Designing a minibinder for a BioF2-like acetyltransferase domain-containing protein from Micrococcales

Target sequence: MNGEGRVLDPADRDDLATWRRLWEESTHQLPFAHPGVAGPLGEGAGRLLAVTMQWQDSSVLYPLILRDAPGGLRDVVSPYGYGGPLVSGDAPVDELAAQFWAYFEDWAREQRVVSEFARLSLFDDVLPHPGRLRGRNPNLVREIEPDREALWAASSSKVRQNARRALRADLTVRFVEDASMIEDFHSVYTGTMERLDSASWYRFDVPFFSALHDGVPDRLLYVAAERDGRPISIDLMLLGRDTAYYFLGGTEMEASRDRPNDLVKMSVMEWLSDHGYRWYVLGGGLTSGDGLERYKRGFAPKGERMFRTAERVLDARLYDRLVAERRAEAADARRAFDEESAFFPLYRAPLGEPLDLLEAAGATS

Starting binder sequence: MLTEEEAKKLFKEEFKKYMKLLVKHVLFEFIDQVVDVYLKSKDPKAGYKKLKKIIKNVQENHNVSVDDV

This is the structural model for those sequences.
């Protein structure tokens, strides 16, 4: 029998319940695909929905943000973080994919969706995407060993040295799974913005974290390094089935000399081992090979996975029209337009350098 | 040719724009690196170029645009 496609609206109580069930059945329970996470993180970005399919004992869950574009057109983008069409069950992947993408394409046509962009899971838990795949930056994933000696031995010597430095500074570690940590986390997390007298730029406040705890009460973990009972470095983790994701973190500037965050991350791995988790996703850096990527690699020396995105033009004529309009907008603003940009869709790419600046920098050299 | 004063103003304006981008899109782990570039660059022109390169990658990888902030 053919699969049954549906589009779920998380504002509808029954659709929300269906979305949560499909998520719970998915292979890794990717936290960014949960409506209690994608909703708060995507506020103001567009209309959150999920394109789904159920086929015998198998299902597909594809969370997306539907966005308005000029001329009554639309496009879709994956929510914050990793994503893609999540699968569960034992159906042959090729058959499930053929059914799902046919349904998706019909829906996209009806909705006037001209392009699709998705940030893909690092795991083998999504359908093959028919669009163009691009490798972006390496991301680091640590496989969790069953005991503490193995966890430490598999980390780099630099990380072990730094974590021991934190222990010699008499730092202790606390694990908190509930909302009681929110105020301390917010304080440590925003410290850099306060130092720059820029706290008004900070979007995520205490109500945001409260909303996460309301939406996914069992899927949050704070891991805090403390000096004399006061948190000085805290990571917030998002928890899936057997995978845990570094989400947000902060460290007090004057405390960083004692390497408290190296101790936090080693302690995350110990907690994950004690609780039967297999995977710790640290993420990547800003640019390939940068300091943040190197820092994360210290915890996962053998754990590099390429972060990929998928791009698809669903209506070429309308897509080209939107690109032409953006090109004209760049000209009106006296900004460069990069036809070769790796940004997708091209009609949403940030405008390039001011032409006056390019003339000053390039024309005289 | 940009004067030093013009370059400083442009660098500060772009830094502020990029900070709003990172905050709006929950890219907070990148904030310290961007702040470090801004505070430690002695040559505003070189700092501007470095910041643009970093933010170009962020925008492309995360599908976020400074033009939306």
């Amino acid at each position: 029998m053919n699969g049954e496609g549906r589009v779920l609206d998380p504002a509808d109580r029954d659709d929300l319940a269906t979305w949560r069930r499909l998520w719970e059945e998915s292979t890794h329970q990717l936290p960014f695909a949960h409506p209690g996470v994608a909703g708060p993180l995507g506020e103001g970005a567009g209309r959150l929905l999920a394109v789904t399919m159920q086929w015998q004992d198998s299902s597909v869950l594809y969370p997306l943000i539907l966005r308005d574009a000029p001329g009554g057109l639309r496009d879709v983008v994956s929510p914050y973080g990793y994503g893609g069409p999540l699968v569960s069950g034992d159906a042959p992947v090729d058959e499930l994919a053929a059914q799902f993408w046919a349904y998706f394409e019909d829906w996209a046509r009806e909705q006037r969706v001209v392009s699709e962009f998705a940030r893909l899971s690092l795991f083998d838990d999504v359908l093959p995407h028919p669009g163009r795949l691009r490798g972006r930056n390496p991301n680091l994933v640590r496989e969790i060993e069953p005991d503490r000696e193995a966890l430490w031995a598999a980390s780099s010597s630099k990380v072990r040295q730094n974590a021991r430095r934190a222990l010699r500074a008499d730092l202790t570690v606390r694990f908190v799974e509930d909302a009681s940590m929110i105020e301390d986390f917010h304080s440590v997390y925003t410290g850099t913005m306060e130092r720059l007298d820029s706290a008004s730029w900070y979007r995520f406040d205490v109500p945001f974290f409260s909303a996460l705890h309301d939406g996914v009460p069992d899927r949050l973990l704070y891991v805090a390094a403390e000096r004399d009972g006061r948190p000085i470095s805290i990571d917030l983790m998002l928890l899936g089935r057997d995978t845990a994701y570094y989400f947000l973190g902060g460290t007090e500037m004057e405390a960083s000399r004692d390497r408290p965050n190296d101790l936090v991350k080693m302690s995350v791995m110990e907690w994950l081992s004690d609780h039967g988790y297999r995977w710790y996703v640290l993420g990547g850096g800003l640019t390939s090979g940068d300091g943040l990527e190197r820092y994360k690699r210290g915890f996962a020396p053998k754990g590099e996975r390429m972060f990929r995105t998928a791009e698809r033009v669903l209506d070429a004529r309308l897509y080209d029209r939107l690109v032409a309009e953006r090109r004209a907008e760049a000209a009106d603003a006296r900004r460069a337009f990069d036809e070769e940009s790796a940004f997708f869709p091209l009609y949403r790419a940030p405008l390039g350098e001011p032409l006056d600046l390019l003339e000053a920098a390039g024309a005289t050299s | 040719m940009l004067t030093e004063e013009e370059a400083k103003k442009l660098f500060k304006e772009e830094f502020k724009k990029y900070m709003k981008l990172l905050v709006k899109h929950v890219l907070f782990e990148f904030i310290d690196q961007v702040v470090d570039v801004y505070l430690k660059s002695k040559d505003p022109k070189a700092g501007y170029k470095k910041l643009k390169k970093i933010i170009k990658n962020v925008q492309e990888n995360h599908n976020v645009s400074v033009d939306d902030v």

Every structure and binding outcome described here comes from computer prediction, and none from measurement.

1. Gln33→Ala + Asn63→Tyr is predicted to be harmful. In the starting binder, Gln33 in helix 2 touches target Leu286, while loop residue Asn63 hydrogen-bonds to target Arg67 and the Phe344 backbone, beside Val77 and Phe117. The variant cannot be placed reliably on the target. A tyrosine ring may crowd the site at 63, but either replacement could be responsible.

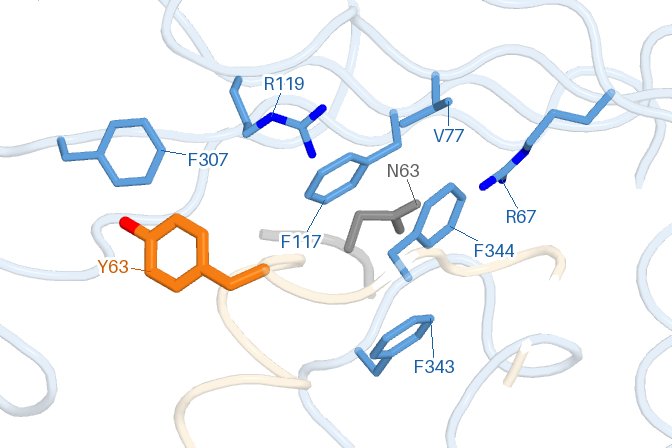
Asn63→Tyr is laid onto the earlier pose near Arg67, Val77, Phe117 and Phe344, with the old side chain gray, the new one orange and target residues blue. In every panel, a dashed line is a polar contact in that particular model; the text goes by what most predictions agree on, which may be fewer bonds.

2. Leu10→Phe + Val66→Leu is predicted to be neutral. The larger ring in helix 1 turns a glancing contact with target Leu357 into a fuller one, although binder Tyr48 loses that same partner. In the final loop, Leu66 gives up the valine's faint contact with target Pro350. The starting design is kept.

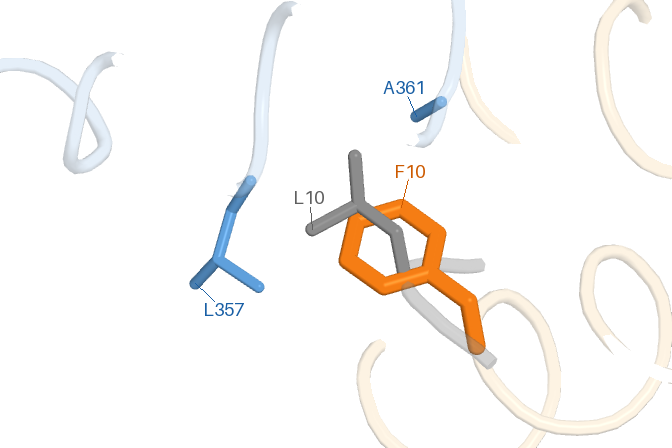
Leu10→Phe is shown with target Leu357 and Ala361.

3. Val35→Gln + Asp67→Asn gives a poorer predicted binder. Gln35 in helix 2 still meets target Leu196, though with a polar side chain. Asn67 in the final loop keeps the hydrogen bond to the target's Leu351 backbone and rests against Pro350, but an uncharged amide cannot preserve the salt bridge with Arg326. That loss plausibly contributes.

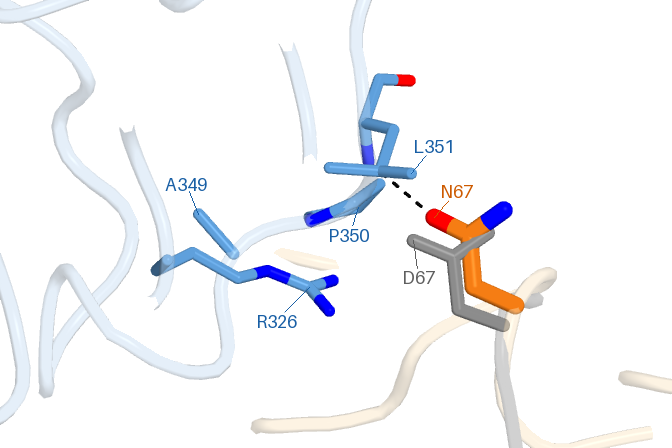
Asp67→Asn is shown with target Arg326, Pro350 and Leu351.

4. Val26→Leu + Phe28→Tyr + Glu29→Leu + Leu39→Trp is expected to hurt. Loop residue 26 trades target Leu41, Phe247 and a hydrogen bond to Tyr80 for Phe208. In helix 2, Tyr28 exchanges target Phe204 for Tyr202, Leu29 forfeits the salt bridge to target Lys296, and Trp39 stays against target Leu196. The cost may lie in either the rearranged hydrophobic contacts or the missing charge.

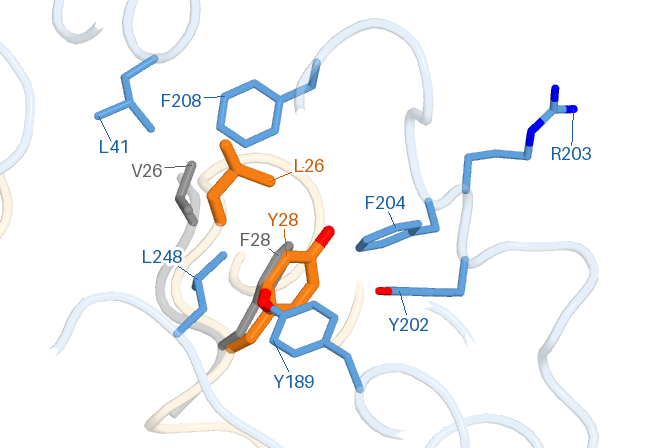
Phe28→Tyr + Val26→Leu is shown with target Leu41, Tyr189, Tyr202, Phe204 and Phe208.

5. Tyr18→Leu + Phe30→Tyr + Gln33→Asp + Val35→Ile is predicted to be harmless but no improvement, and is set aside. Position 18 in helix 1 has no lasting target partner before or after. In helix 2, Tyr30 keeps target Leu286 and Leu292 but leaves Gly285, Asp33 moves from Leu286 to Leu292, and Ile35 adds Thr192 to Leu196. These positions appear to tolerate some variation, unless gains and losses cancel.

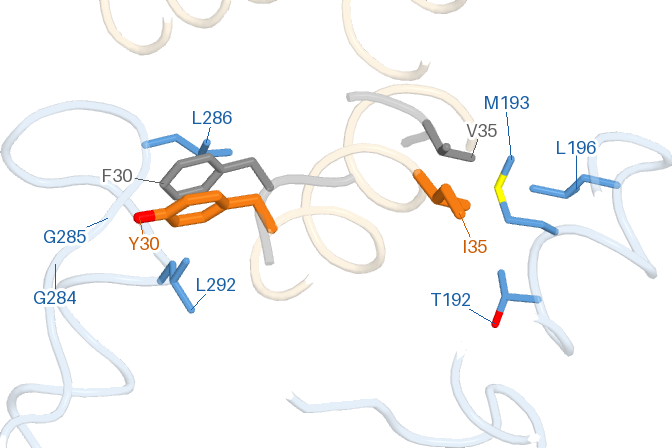
Phe30→Tyr + Val35→Ile is shown with target Thr192, Leu196, Leu286 and Leu292.

6. With Val64→Leu + Ser65→Gly, the design is less likely to bind, by the model. Both loop positions only skim the target around Phe343, Arg348 and Pro350, before and after, while contacts elsewhere are both gained and lost. These changes offer no clear explanation, although glycine might loosen the loop.

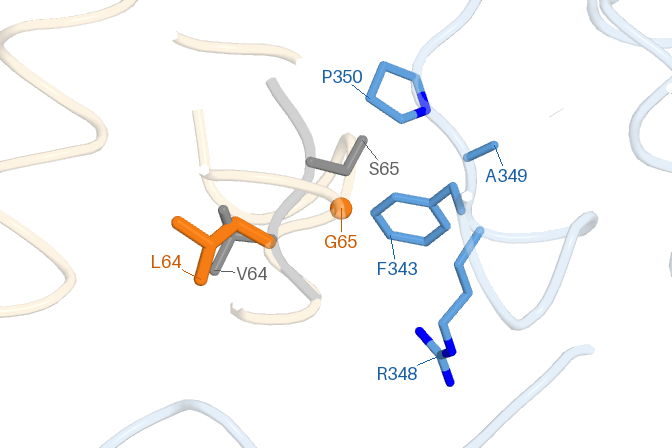
Ser65→Gly + Val64→Leu is shown with target Phe343, Arg348 and Pro350.

7. Phe28→Leu + Lys52→Arg + Gln59→Leu + Asp67→Tyr is predicted to be deleterious. The model finds no dependable binding arrangement. The variant removes the ring that lay against target Tyr189, Phe204 and Leu248, along with the charge that paired with Arg326. In helix 3, it keeps a positive charge near target Arg335 and replaces a glutamine that touched Phe343 and Pro350. The blame cannot be apportioned.

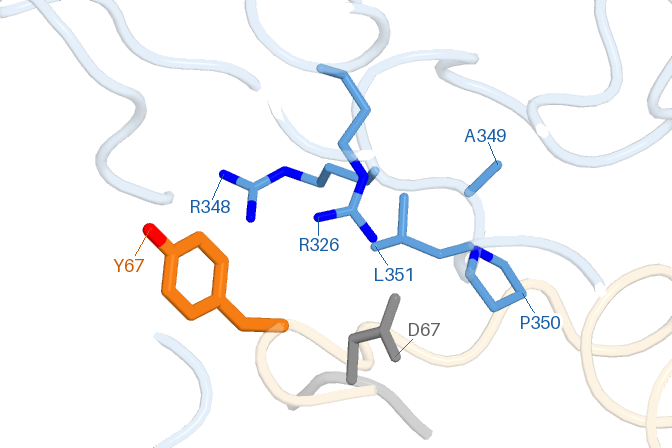
Asp67→Tyr is laid onto the earlier pose near target Arg326, Pro350 and Leu351.

8. Asp32→Gln + Asn63→Gly is predicted to be beneficial and becomes the best design so far. Gln32 in helix 2 still only brushes target Thr192, and now Met253 too. Gly63 surrenders the asparagine's hydrogen bonds and lightly touches target Phe117, Arg119 and Phe343, while binder Ser65 settles against Phe343. Removing the side chain may let the loop fit better, which would agree with the tyrosine result in variant 1, but Gln32 may also contribute.

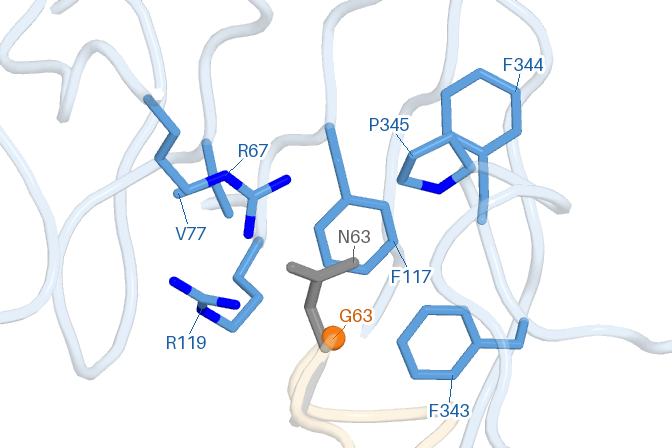
Asn63→Gly is shown with target Arg67, Phe117, Arg119, Phe343 and Phe344.

9. His25→Phe + Val37→Leu + Ile54→Val + Val58→Ile is expected to help, and all four replacements are carried forward. At the end of helix 1, His25 only grazed target Tyr80 and Arg203, whereas Phe25 lies against Ala45. Position 37 in helix 2 still lacks a target partner. In helix 3, Val54 retains target Leu286 and Ile58 leaves it. Binder Glu29 also gains a hydrogen bond to target Tyr80. That bond and the new nonpolar contact are plausible sources of the gain.

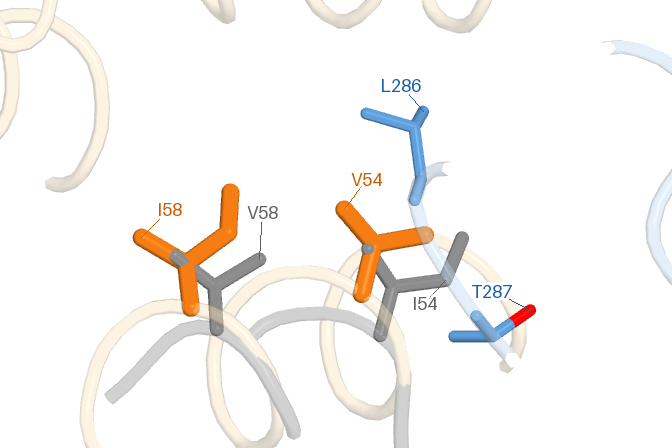
Ile54→Val + Val58→Ile is shown with target Leu286 and Thr287.

10. Lys12→Pro + Leu39→Phe makes a poorer predicted binder. Pro12 loses the lysine's salt bridge to target Asp197, and Phe39 in helix 2 loses the leucine's contact with target Leu196. The binder shifts, pulling its Phe25 away from target Ala45. Proline lacks a backbone amide hydrogen and may also distort helix 1.

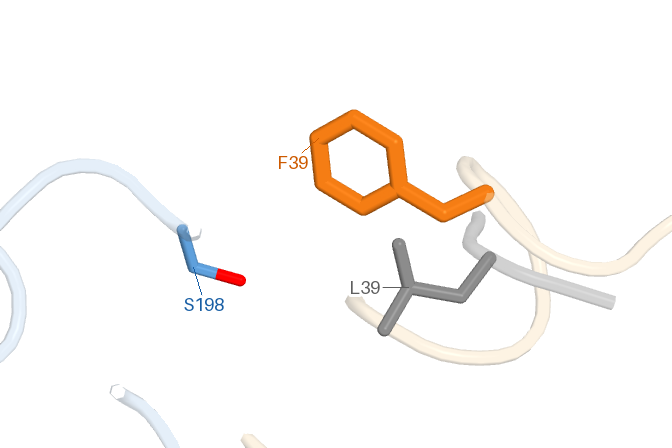
Leu39→Phe is shown near target Ser198, with the old binder laid onto the new pose.

11. Phe28→Met + Glu29→Gln + Leu39→Ile + Glu60→Tyr is predicted to be very harmful. Met28 stays near target Phe204 and Leu248 but loses Phe208 and the backbone hydrogen bond to Tyr189. Gln29 still hydrogen-bonds to target Tyr80, with less contact otherwise, and Ile39 keeps target Leu196. Tyr60 in helix 3 adds a hydrogen bond to target Ser341. Most partners survive, so the size of the drop is hard to explain, though flexible methionine may suit this aromatic patch less well than phenylalanine.

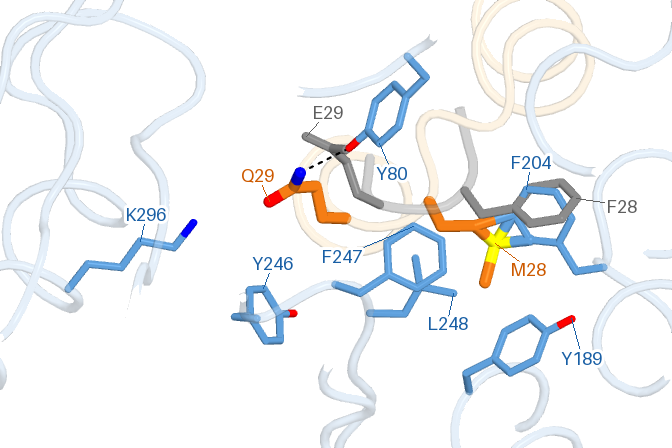
Phe28→Met + Glu29→Gln is shown with target Tyr80, Tyr189, Phe204 and Leu248.

12. Phe30→Tyr + Ile31→Leu is predicted to be helpful and becomes the best design so far. Tyr30 keeps target Leu286, while Leu31 adds target Tyr189 to the Met193 and Phe204 that isoleucine touched. In helix 1, Val23 gains target Trp201 and Arg203, and the Lys24 backbone hydrogen-bonds to Arg203, as binder Phe15 and Lys16 leave Trp201. Leucine's shape may fit this hydrophobic site better. Tyr30 also appeared in neutral variant 5, but neither replacement is tested alone.

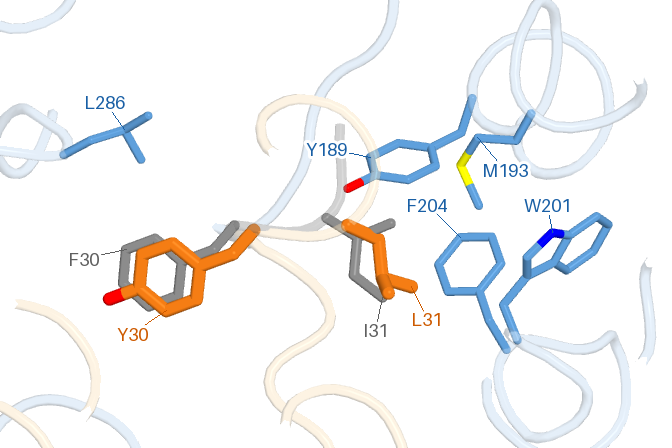
Ile31→Leu + Phe30→Tyr is shown with target Tyr189, Met193, Phe204 and Leu286.

13. Glu6→Asp + Phe25→Tyr + Glu60→Ala + Asp67→Glu yields a much poorer predicted binder. Position 6 in helix 1 stays clear of the target. Tyr25 leaves target Gly44 and Ala45 and only skims Tyr80, perhaps because its hydroxyl does not fit. Ala60 still meets target Ala342 and Phe343, and Glu67 retains the salt bridge to target Arg326. Keeping that bridge is therefore not enough to protect this variant.

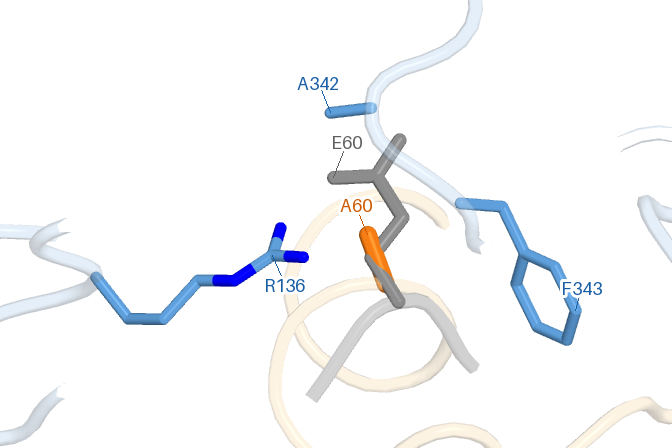
Glu60→Ala is shown with target Arg136, Ala342 and Phe343.

14. Val23→Tyr + Glu29→Tyr + Gln33→Pro + Lys53→Asn is expected to hurt badly. Tyr23 loses target Trp201 and the backbone hydrogen bond to Arg203. Tyr29 abandons target Tyr80 for Leu286, which Pro33 no longer touches, and Asn53 in helix 3 hardly reaches target Thr287. The binder moves to a different pose. Two bulky rings and a proline in helix 2 could each disturb the fit.

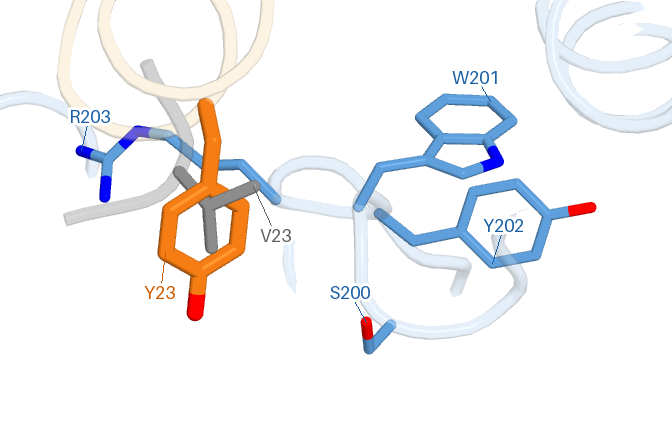
Val23→Tyr is shown with target Trp201, Tyr202 and Arg203.

15. Lys9→Glu + Asp67→Leu is predicted to be strongly deleterious. Position 9 in helix 1 makes no regular contact with either charge. Leu67 touches target Pro350 but loses both the Arg326 salt bridge and the hydrogen bond to the Leu351 backbone. These polar losses are the likelier cause, although an indirect effect of the charge reversal remains possible.

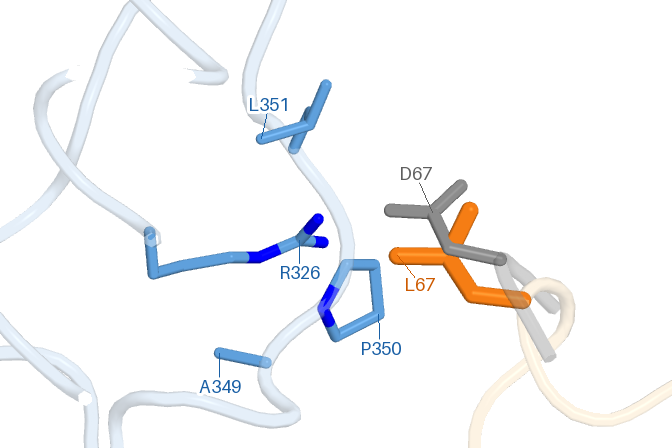
Asp67→Leu is shown with target Arg326, Pro350 and Leu351.

16. Phe28→His + Val54→Ile leaves the design less likely to bind, by the model. His28 hydrogen-bonds to target Tyr189 and touches Tyr202 and Phe204, but loses Arg203 and Phe208. Binder Lys24 and Phe25 also lose their holds on target Arg203 and Ala45. Ile54 keeps target Leu286, so the smaller, more polar ring at 28 is the more probable cause.

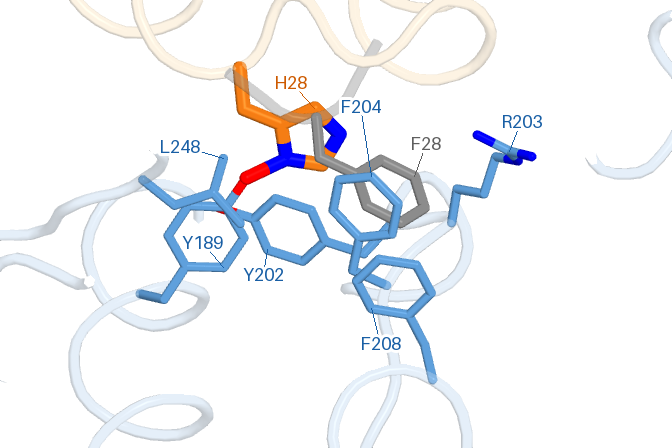
Phe28→His is shown with target Tyr189, Tyr202, Arg203, Phe204 and Phe208.

The best design overall is variant 12, a far better predicted binder than the start, with a confidently modelled interface. It carries His25→Phe + Phe30→Tyr + Ile31→Leu + Asp32→Gln + Val37→Leu + Ile54→Val + Val58→Ile + Asn63→Gly.

Final binder sequence: MLTEEEAKKLFKEEFKKYMKLLVKFVLFEYLQQVVDLYLKSKDPKAGYKKLKKVIKNIQENHGVSVDDV

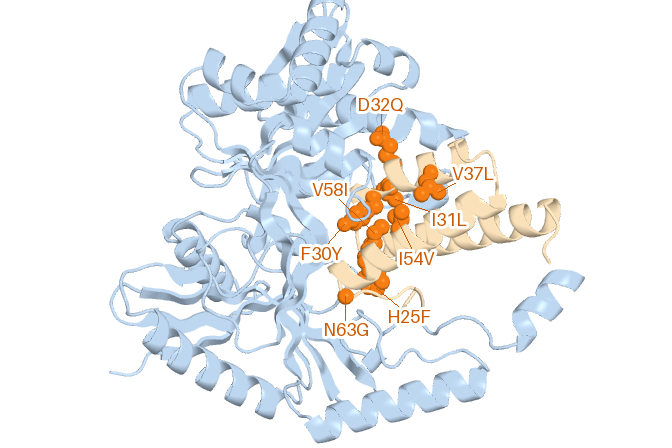
The whole final complex shows the target in pale blue and the binder in pale orange, with side chains that differ from the start as orange spheres.

The predictions favor a hydrophobic cluster where helix 1 turns into helix 2. Binder Phe28 and Leu31 cover target Tyr189, Met193, Phe204 and Phe208, while Val23 meets Trp201 through Arg203, Phe25 meets Gly44 and Ala45, and Val26 meets Leu41. Polar partners belong alongside them, with binder Glu29 hydrogen-bonding to target Tyr80 and Gln32 to Tyr189. Either aromatic side chain tried at binder position 30 suits target Leu286, which also meets Val54.

At the binder's far end, the predictions favor Glu60 against target Ala342 and Phe343, glycine at 63 with its backbone bonded to target Arg67, and acidic Asp67 and Asp68 opposite target Arg326 and Arg348.

They disfavor replacing binder Phe28, Glu29, Leu39, Glu60 or Asp67, since every variant that does so is a poorer predicted binder. They also weigh against proline within the helices and tyrosine at 23, 25 or 63. Because each variant combines replacements, these preferences are inferences, best supported at Phe28 and Asp67.